A minibinder for a staphylococcal acyltransferase

The surface this binder covers on glycosyl-4,4'-diaponeurosporenoate acyltransferase from Staphylococcus is mostly helical, with aromatic and aliphatic side chains lying among charged ones, many of them lysines. The binder, 66 residues long, meets it with its first and third helices and adjoining loops.

Target sequence: MKKEAFICTLYWFLMHMSISMIGTILSNKFFEKNTRYFKTFNWEHEGRFWEKWFRVKSWKDHLPDGNKLNSKIKSKVRLEKIYSKTYIEEFIIETKKAELIHILSVTPCLIFLNQERKIKNINILYAILVNVPFVIVQRYNRPKLERYYQRKFLK

Starting binder: MSAREERRRRKEMRIEALRELLEVLDIDIDSDERELRRISEAEDDDEAREMLARLLARVRQKAVYF

Predicted starting complex, target first:
């Protein structure tokens, strides 16, 4: 049991590292070109579905957002960019990247479908609980950002 | 219209835009409102810009987690 837990932990660490690198390699143009894959579906009602059935507002601010690794990375954000069309465009692209990374981070759990029931269930549950909340948050936030973008810059 | 008045007007516009973004994203954190008030009250333009940049980075991180 300790041996199996160690192997699973190492597996997920390596998968997370590998998949996160995909996000750094993909250009912003990739996410601009592939807009239909990140389009809000009609059944989502511009994000209201996620609040109605999942109550995203109540838990999204409690997700681990203070990633200390990311918070130590120095970011040069110019204040004049706050009002820029480009800043909001980048913000929207970041929601697409985060969504893709977390969707991809679920898929490594598929290797466990042929494993013992306990190992299978815990690894599938882990993959869902760690990634799906972040996917939901991105799909909740993105239509709000897109409406904001349209109101402020495209009217 | 002095340069000082123009800087103050820009600061107020930036604060209001960030407040609007917080409302759009449904982020209602008392610490963020207190931070916006401190930025509004700051007399040093460089300090106000730094505080605003840190708050914006925090809001963006809350909205998009990698």
């Amino acid at each position: 049991m300790k041996k199996e837990a160690f192997i699973c932990t190492l597996y997920w660490f390596l998968m997370h590292m590998s998949i996160s690198m995909i996000g750094t390699i993909l250009s912003n143009k990739f996410f601009e070109k592939n807009t239909r894959y990140f389009k809000t579906f009609n059944w989502e009602h511009e994000g209201r579905f996620w609040e109605k059935w999942f109550r995203v507002k109540s838990w999204k601010d409690h997700l681990p957002d203070g990633n200390k690794l990311n918070s130590k990375i120095k970011s040069k954000v110019r204040l004049e960019k706050i009002y820029s069309k480009t800043y909001i465009e980048e913000f929207i692209i970041e929601t697409k990247k985060a969504e893709l990374i977390h969707i991809l981070s679920v898929t490594p759990c598929l290797i466990f479908l042929n494993q013992e029931r306990k190992i299978k269930n815990i690894n599938i549950l882990y993959a869902i609980l760690v990634n799906v909340p972040f996917v939901i948050v991105q799909r909740y936030n993105r239509p709000k950002l897109e409406r904001y973008y349209q109101r402020k810059f495209l009217k | 219209m002095s340069a000082r008045e123009e800087r103050r007007r820009r600061k107020e516009m930036r604060i209001e835009a960030l407040r609007e973004l917080l409302e759009v994203l449904d982020i209602d954190i008392d610490s963020d409102e207190r931070e916006l008030r401190r930025i509004s009250e700051a007399e040093d333009d460089d300090e106000a810009r730094e505080m605003l940049a840190r708050l914006l980075a925090r809001v963006r991180q809350k909205a998009v987690y990698f």

Every structure here, and every shift toward stronger or weaker binding, is a computed prediction that no measurement has confirmed. Mutations are always in the binder, and each variant is built on and compared with the reference, the best design so far.

Q: What is the effect of valine in place of Leu25?

A: Predicted binding is weaker, and no reliable complex emerges. Leu25, in the first helix, rests against target Phe91, Asn141 and Leu145, while its backbone hydrogen-bonds to target Lys60. The shorter, β-branched valine probably cannot reach as far into this site.

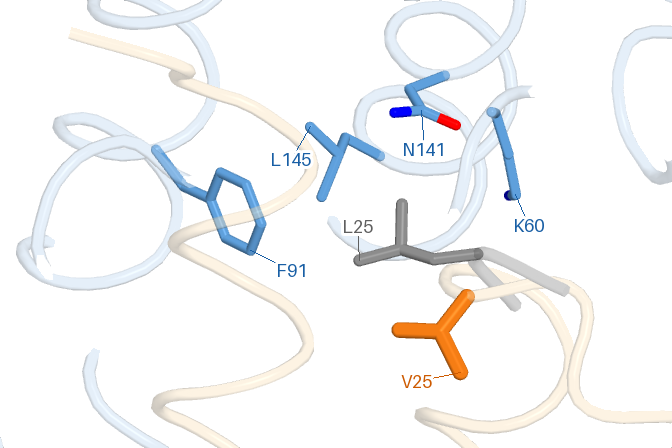
Valine in place of Leu25 near target Lys60, Phe91, Asn141 and Leu145, with the old side chain gray, the new one orange and target residues blue. Each close-up shows one of several predicted models, with close polar atoms joined by dashes; a bond that most other predictions lack is treated as absent in the text.

Q: How does a variant fare with tryptophan in place of Arg14 and phenylalanine in place of Leu25?

A: The pair is predicted to be neutral, so the reference stays. Phe25 keeps leucine's contacts, suggesting room for a larger hydrophobic group. In the same helix, Trp14 retains arginine's contact with target Leu79 and trades target Tyr83 for Glu80 and Ile82.

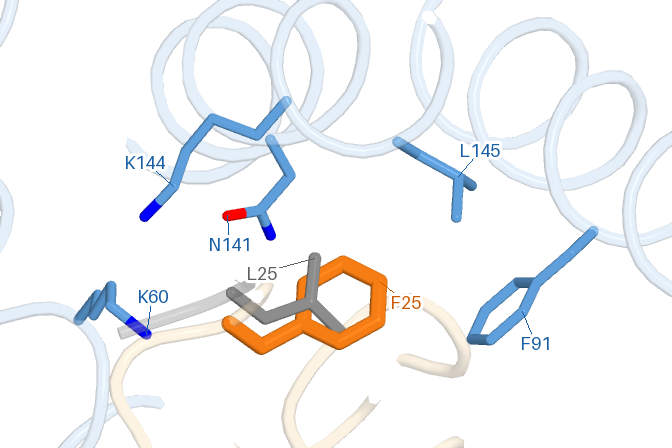
Phenylalanine in place of Leu25, with target Lys60, Phe91, Asn141 and Leu145.

Q: What follows from methionine in place of Arg14, valine in place of Ala17, and leucine in place of both Glu20 and Ala53?

A: This variant ranks lower, and its placement on the target is uncertain. In the reference, Arg14 and Ala17 lie against target Tyr83, Ala53 of the third helix grazes target Leu79, and Glu20 forms salt bridges with target Arg151 and Lys152. Losing those bridges could be costly, but no single mutation can be blamed here.

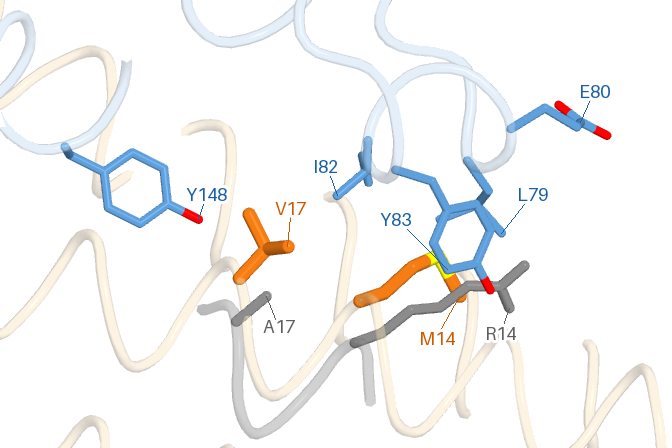
Methionine in place of Arg14 and valine in place of Ala17, with target Leu79, Ile82 and Tyr83.

Q: What about valine in place of Glu20, methionine in place of Val24, glutamate in place of Asp26 and isoleucine in place of Arg49?

A: The predicted effect is negative, with no dependable pose. Glu20 again loses its charge. The reference also has Val24 against target Lys144 and Tyr148, Arg49 against target Leu79, and the loop residue Asp26 bonded to target Tyr140 and Lys144. Longer side chains at 24 and 26 might upset that fit, though their effects cannot be separated from the rest.

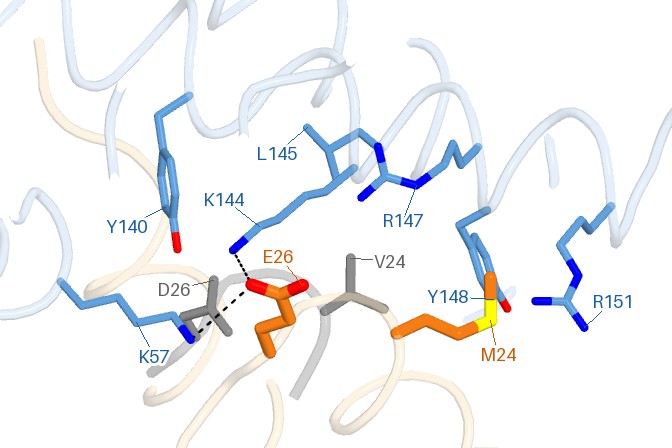
Glutamate in place of Asp26 and methionine in place of Val24, with target Lys57, Tyr140, Lys144 and Tyr148.

Q: How does the design respond to glutamate in place of Arg14, phenylalanine in place of Leu21, methionine in place of Leu25 and histidine in place of Phe66?

A: It ranks about level, and the reference is kept. Glu14 holds on to target Tyr83 despite the charge reversal. Met25 loses target Phe91, while Phe21 keeps that contact and adds target Leu145 and Tyr148, perhaps compensating. At the binder's tail, His66 gives up phenylalanine's packing with target Lys97 and Ala98.

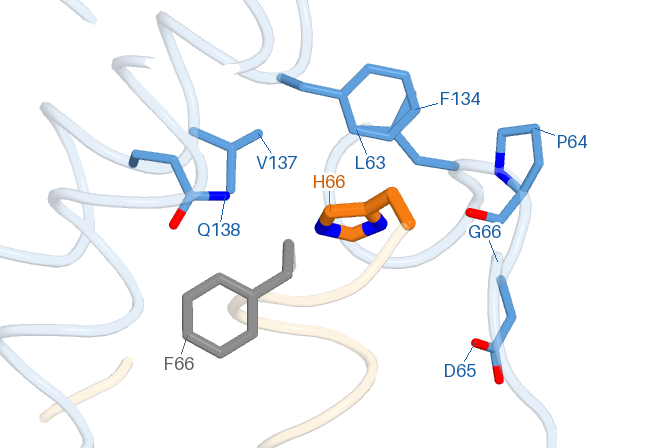
Histidine in place of Phe66, with the old binder laid onto the new pose, near target Asp65, Gly66 and Phe134.

Q: What does leucine in place of Glu20 do alone?

A: It is predicted to be deleterious, leaving no convincing bound arrangement. Leucine might still lie against target Tyr148, but it cannot pair with target Arg151 or Lys152. This suggests that the carboxylate matters, and its loss could suffice to explain both earlier variants that lack it.

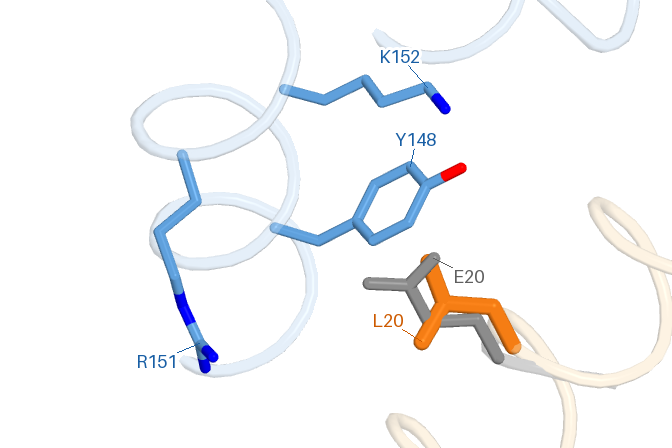
Leucine in place of Glu20, with target Tyr148, Arg151 and Lys152.

Q: What happens with methionine in place of Ile27 and histidine in place of Phe66?

A: Predicted binding is essentially unchanged, and neither is adopted. Loop position 27 only brushes the target with either side chain. His66 again leaves target Lys97 and Ala98, so that packing appears dispensable.

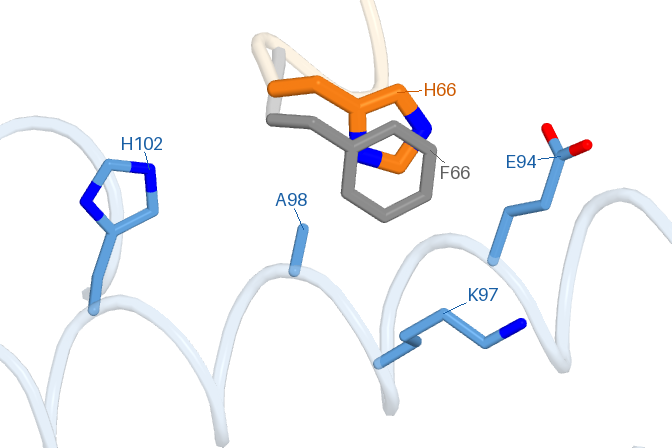
Histidine in place of Phe66, with target Lys97, Ala98 and His102.

Q: What comes of glutamate in place of Leu25 and tryptophan in place of Ala53?

A: Predicted binding is weaker, and the model cannot settle on a complex. A carboxylate beside target Phe91 and Leu145 would probably shed water with little in return. Tryptophan may also crowd the area near target Leu79, so either could be responsible.

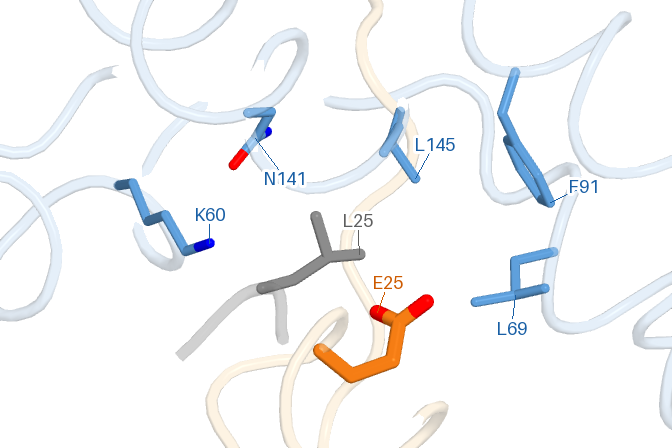
Glutamate in place of Leu25, with target Lys60, Phe91, Asn141 and Leu145.

Q: How does valine in place of Leu21, together with phenylalanine in place of Leu25, compare?

A: It ranks lower and yields no trustworthy pose. Both leucines touch target Phe91 in the reference. Since Phe25 is tolerated in another variant, suspicion falls on the shorter Val21, or on the combination.

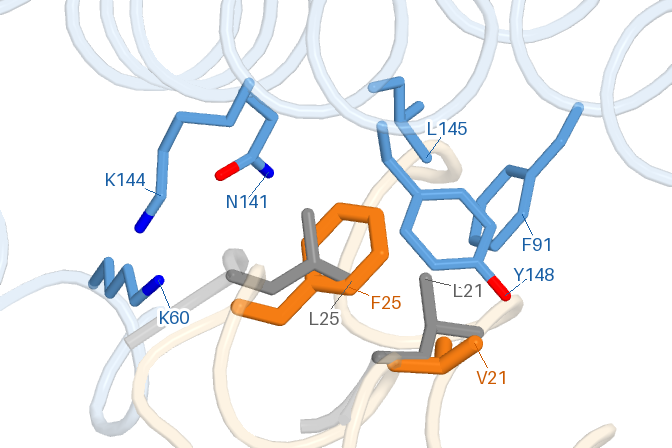
Phenylalanine in place of Leu25 and valine in place of Leu21, with target Phe91, Leu145 and Tyr148.

Q: What is the effect of leucine in place of Val64?

A: Predicted binding is stronger, and this variant becomes the reference. At the end of the third helix, Leu64 keeps valine's contacts with target Phe91 and Glu94, reaches target Thr95, and gains a backbone hydrogen bond to target Gln138. The longer side chain probably fills this site better. Elsewhere, binder Ala17 and Leu18 meet target Ile82, while binder Leu25 slips away from target Phe91.

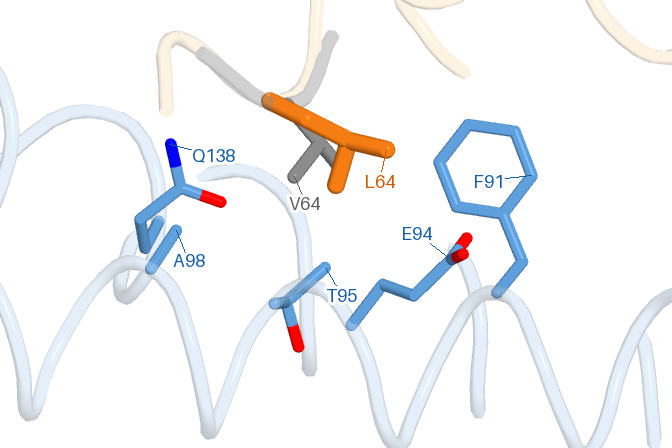
Leucine in place of Val64, with target Phe91, Glu94, Thr95 and Gln138.

Q: What does serine in place of Arg60 do?

A: The mutation is predicted to be neutral and is not kept. Arg60, in the third helix, forms a salt bridge with target Glu94 but sits close to the like charge of target Arg78. Serine hardly reaches the target, so it may be removing an attraction and a repulsion that roughly cancel.

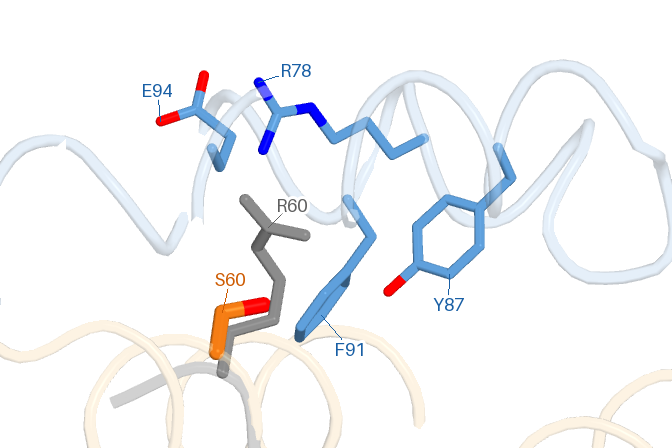
Serine in place of Arg60, with target Arg78, Tyr87, Phe91 and Glu94.

Q: What about glutamate in place of Ile27 and leucine in place of Tyr65?

A: The predicted effect is negative. Position 27 remains marginal. In the tail, Leu65 keeps contact with target Leu63 and Phe134 and adds Val137, but loses Tyr65's hydrogen bonds to target Lys60 and His102. Those bonds may matter in this pose, although Glu27 could share the blame.

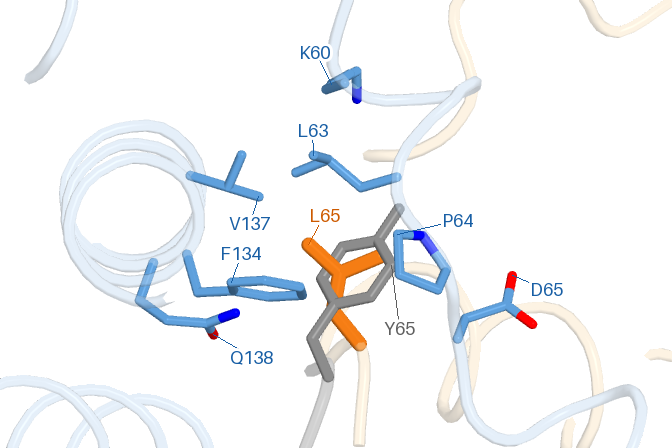
Leucine in place of Tyr65, with target Lys60, Leu63, Phe134 and Val137.

Q: How does a variant fare with glutamate in place of Leu25 and glutamine in place of Ala53?

A: It ranks far lower, with no credible complex. In this reference, Leu25 touches target Asn141 and Leu145, and Ala53 touches target Ser75 and Lys76. Both Glu25 variants lose their pose, which points to the charge, but both also alter position 53.

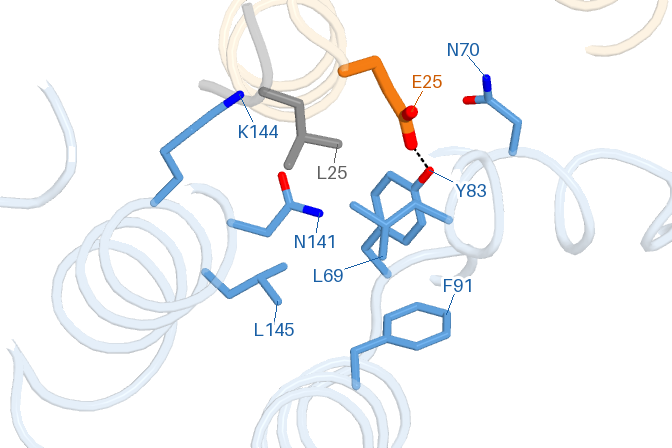
Glutamate in place of Leu25, with target Phe91, Asn141, Lys144 and Leu145.

Q: What follows from tryptophan in place of Glu20?

A: Predicted binding is much weaker, and the binder has no well-defined placement. Glu20 here hydrogen-bonds to target Tyr148 and pairs with target Lys152. As with leucine and valine, hydrophobic surface seems a poor substitute for that carboxylate.

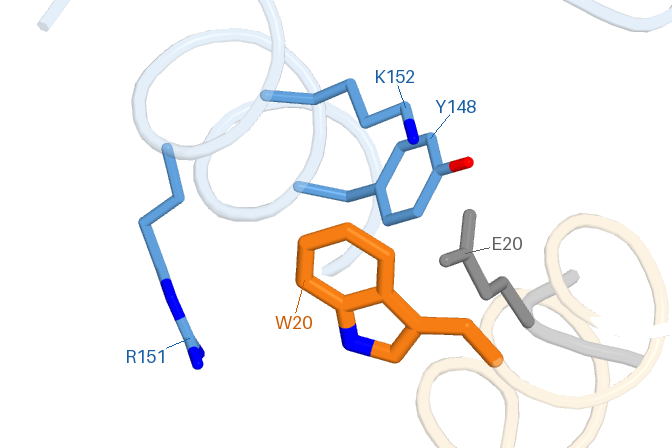
Tryptophan in place of Glu20, with target Tyr148, Arg151 and Lys152.

Q: What happens with methionine in place of Arg10 and isoleucine in place of Ala53?

A: The pair is predicted to be beneficial, and both pass into the reference. In the first helix, Met10 settles against target Tyr83, which arginine only skims. Ile53 meets target Ser75 and Lys76 as alanine does, with more nonpolar surface. Either could supply the gain. The earlier setbacks involving position 53 all include a suspect mutation at 20 or 25, so they need not mean that it lacks room.

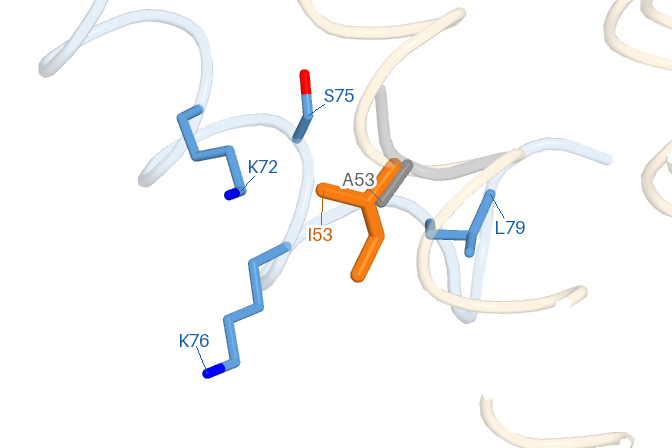
Isoleucine in place of Ala53, with target Lys72, Ser75, Lys76 and Leu79.

Q: What is the effect of glutamine in place of Arg14?

A: Predicted binding holds steady, and the reference stands. Gln14 preserves the packing with target Leu79, Ile82 and Tyr83, and exchanges a salt bridge to target Glu80 for a hydrogen bond to the backbone of target Leu79. The trade appears to be even.

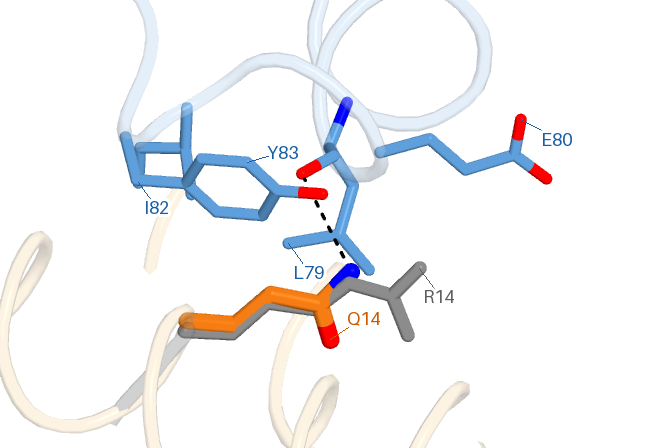
Glutamine in place of Arg14, with target Leu79, Glu80, Ile82 and Tyr83.

Q: What about glutamine in place of both Arg14 and Phe66, aspartate in place of Arg54 and glutamate in place of Arg60?

A: This variant ranks higher and becomes the reference. Where Arg54 has no lasting contact, Asp54 forms a salt bridge with target Lys72. Arg60 sits uncomfortably near target Lys74 and Arg78, whereas Glu60 gives up the bridge to target Glu94, pairs with target Arg78 and hydrogen-bonds to target Ser75 and Tyr87. Gln14 behaves as it does alone, and Gln66 leaves target Ala98. Better charge matching along the third helix is the likeliest explanation, though neither acid is tested separately.

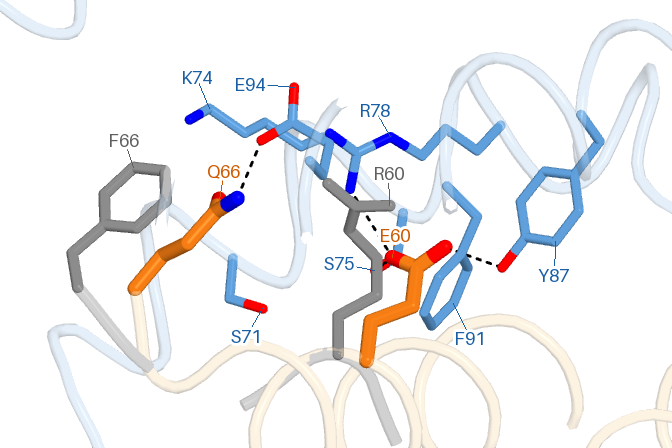
Glutamate in place of Arg60 and glutamine in place of Phe66, with target Lys74, Ser75, Arg78 and Tyr87.

Q: How does the design respond to alanine in place of Gln61 and glycine in place of Tyr65?

A: The predicted effect is negligible, and neither is retained. In the third helix, Ala61 loses glutamine's hydrogen bond to target Ser71 and its packing with target Asp65 and Gly66. A new backbone hydrogen bond from binder Ala57 to target Ser75 may offset this. Tyr65 has no persistent contact in this reference, so glycine probably has little to lose.

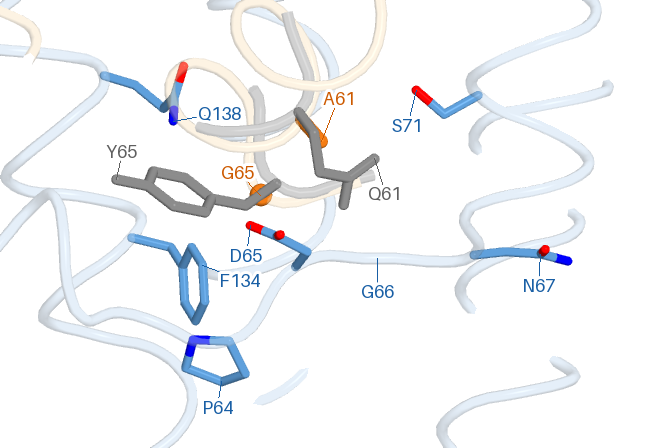
Glycine in place of Tyr65 and alanine in place of Gln61, with target Asp65, Gly66, Ser71 and Phe134.

Q: What comes of arginine in place of Glu41, methionine in place of Ala42, glutamate in place of Asp54 and alanine in place of Gln61?

A: The variant ranks about the same, leaving the reference unchanged. Positions 41 and 42, in the second helix and the following loop, make no sustained target contact before or after. Glu54 preserves the salt bridge to target Lys72, suggesting that either acid serves. Ala61 again loses the bond to target Ser71 as binder Ala57 gains one to target Ser75.

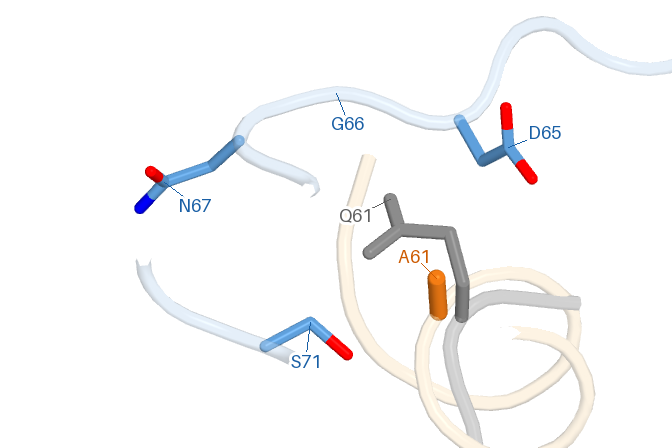
Alanine in place of Gln61, with target Asp65, Gly66, Asn67 and Ser71.

The best design overall carries Met10, Gln14, Ile53, Asp54, Glu60, Leu64 and Gln66. It ranks far higher than the start, and its interface is predicted with confidence.

Final binder: MSAREERRRMKEMQIEALRELLEVLDIDIDSDERELRRISEAEDDDEAREMLIDLLARVEQKALYQ

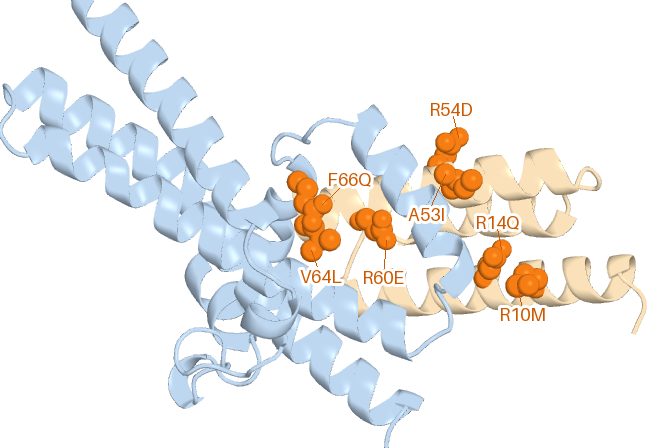
The whole final complex, with the target pale blue, the binder pale orange and the side chains that differ from the start as orange spheres.

For this target, the predictions favor hydrophobic side chains of sufficient reach around its Phe91. Leucine at binder positions 21, 25 and 64 provides them, with phenylalanine tolerated at 21 and phenylalanine or methionine at 25 in some combinations. Binder Met13, Ala17, Leu18, Leu52 and Leu56 cover the neighboring patch of target Leu79, Ile82 and Tyr83. Isoleucine at 53 and methionine at 10 are favored as a pair, although Met10 is not among the final contacts.

Around this packing, the predictions favor acids facing the target's basic residues: binder Glu20 toward Lys152, Asp26 toward Lys144, either acid at 54 toward Lys72, and Glu60 toward Arg78. The case is clearest for Glu20. Binder positions 14, 61 and 66 appear more forgiving. The predictions argue against hydrophobic replacements for Glu20 and valine at 25 and, less conclusively, against glutamate at 25, valine at 21 and arginines facing the target's Lys72 and Arg78.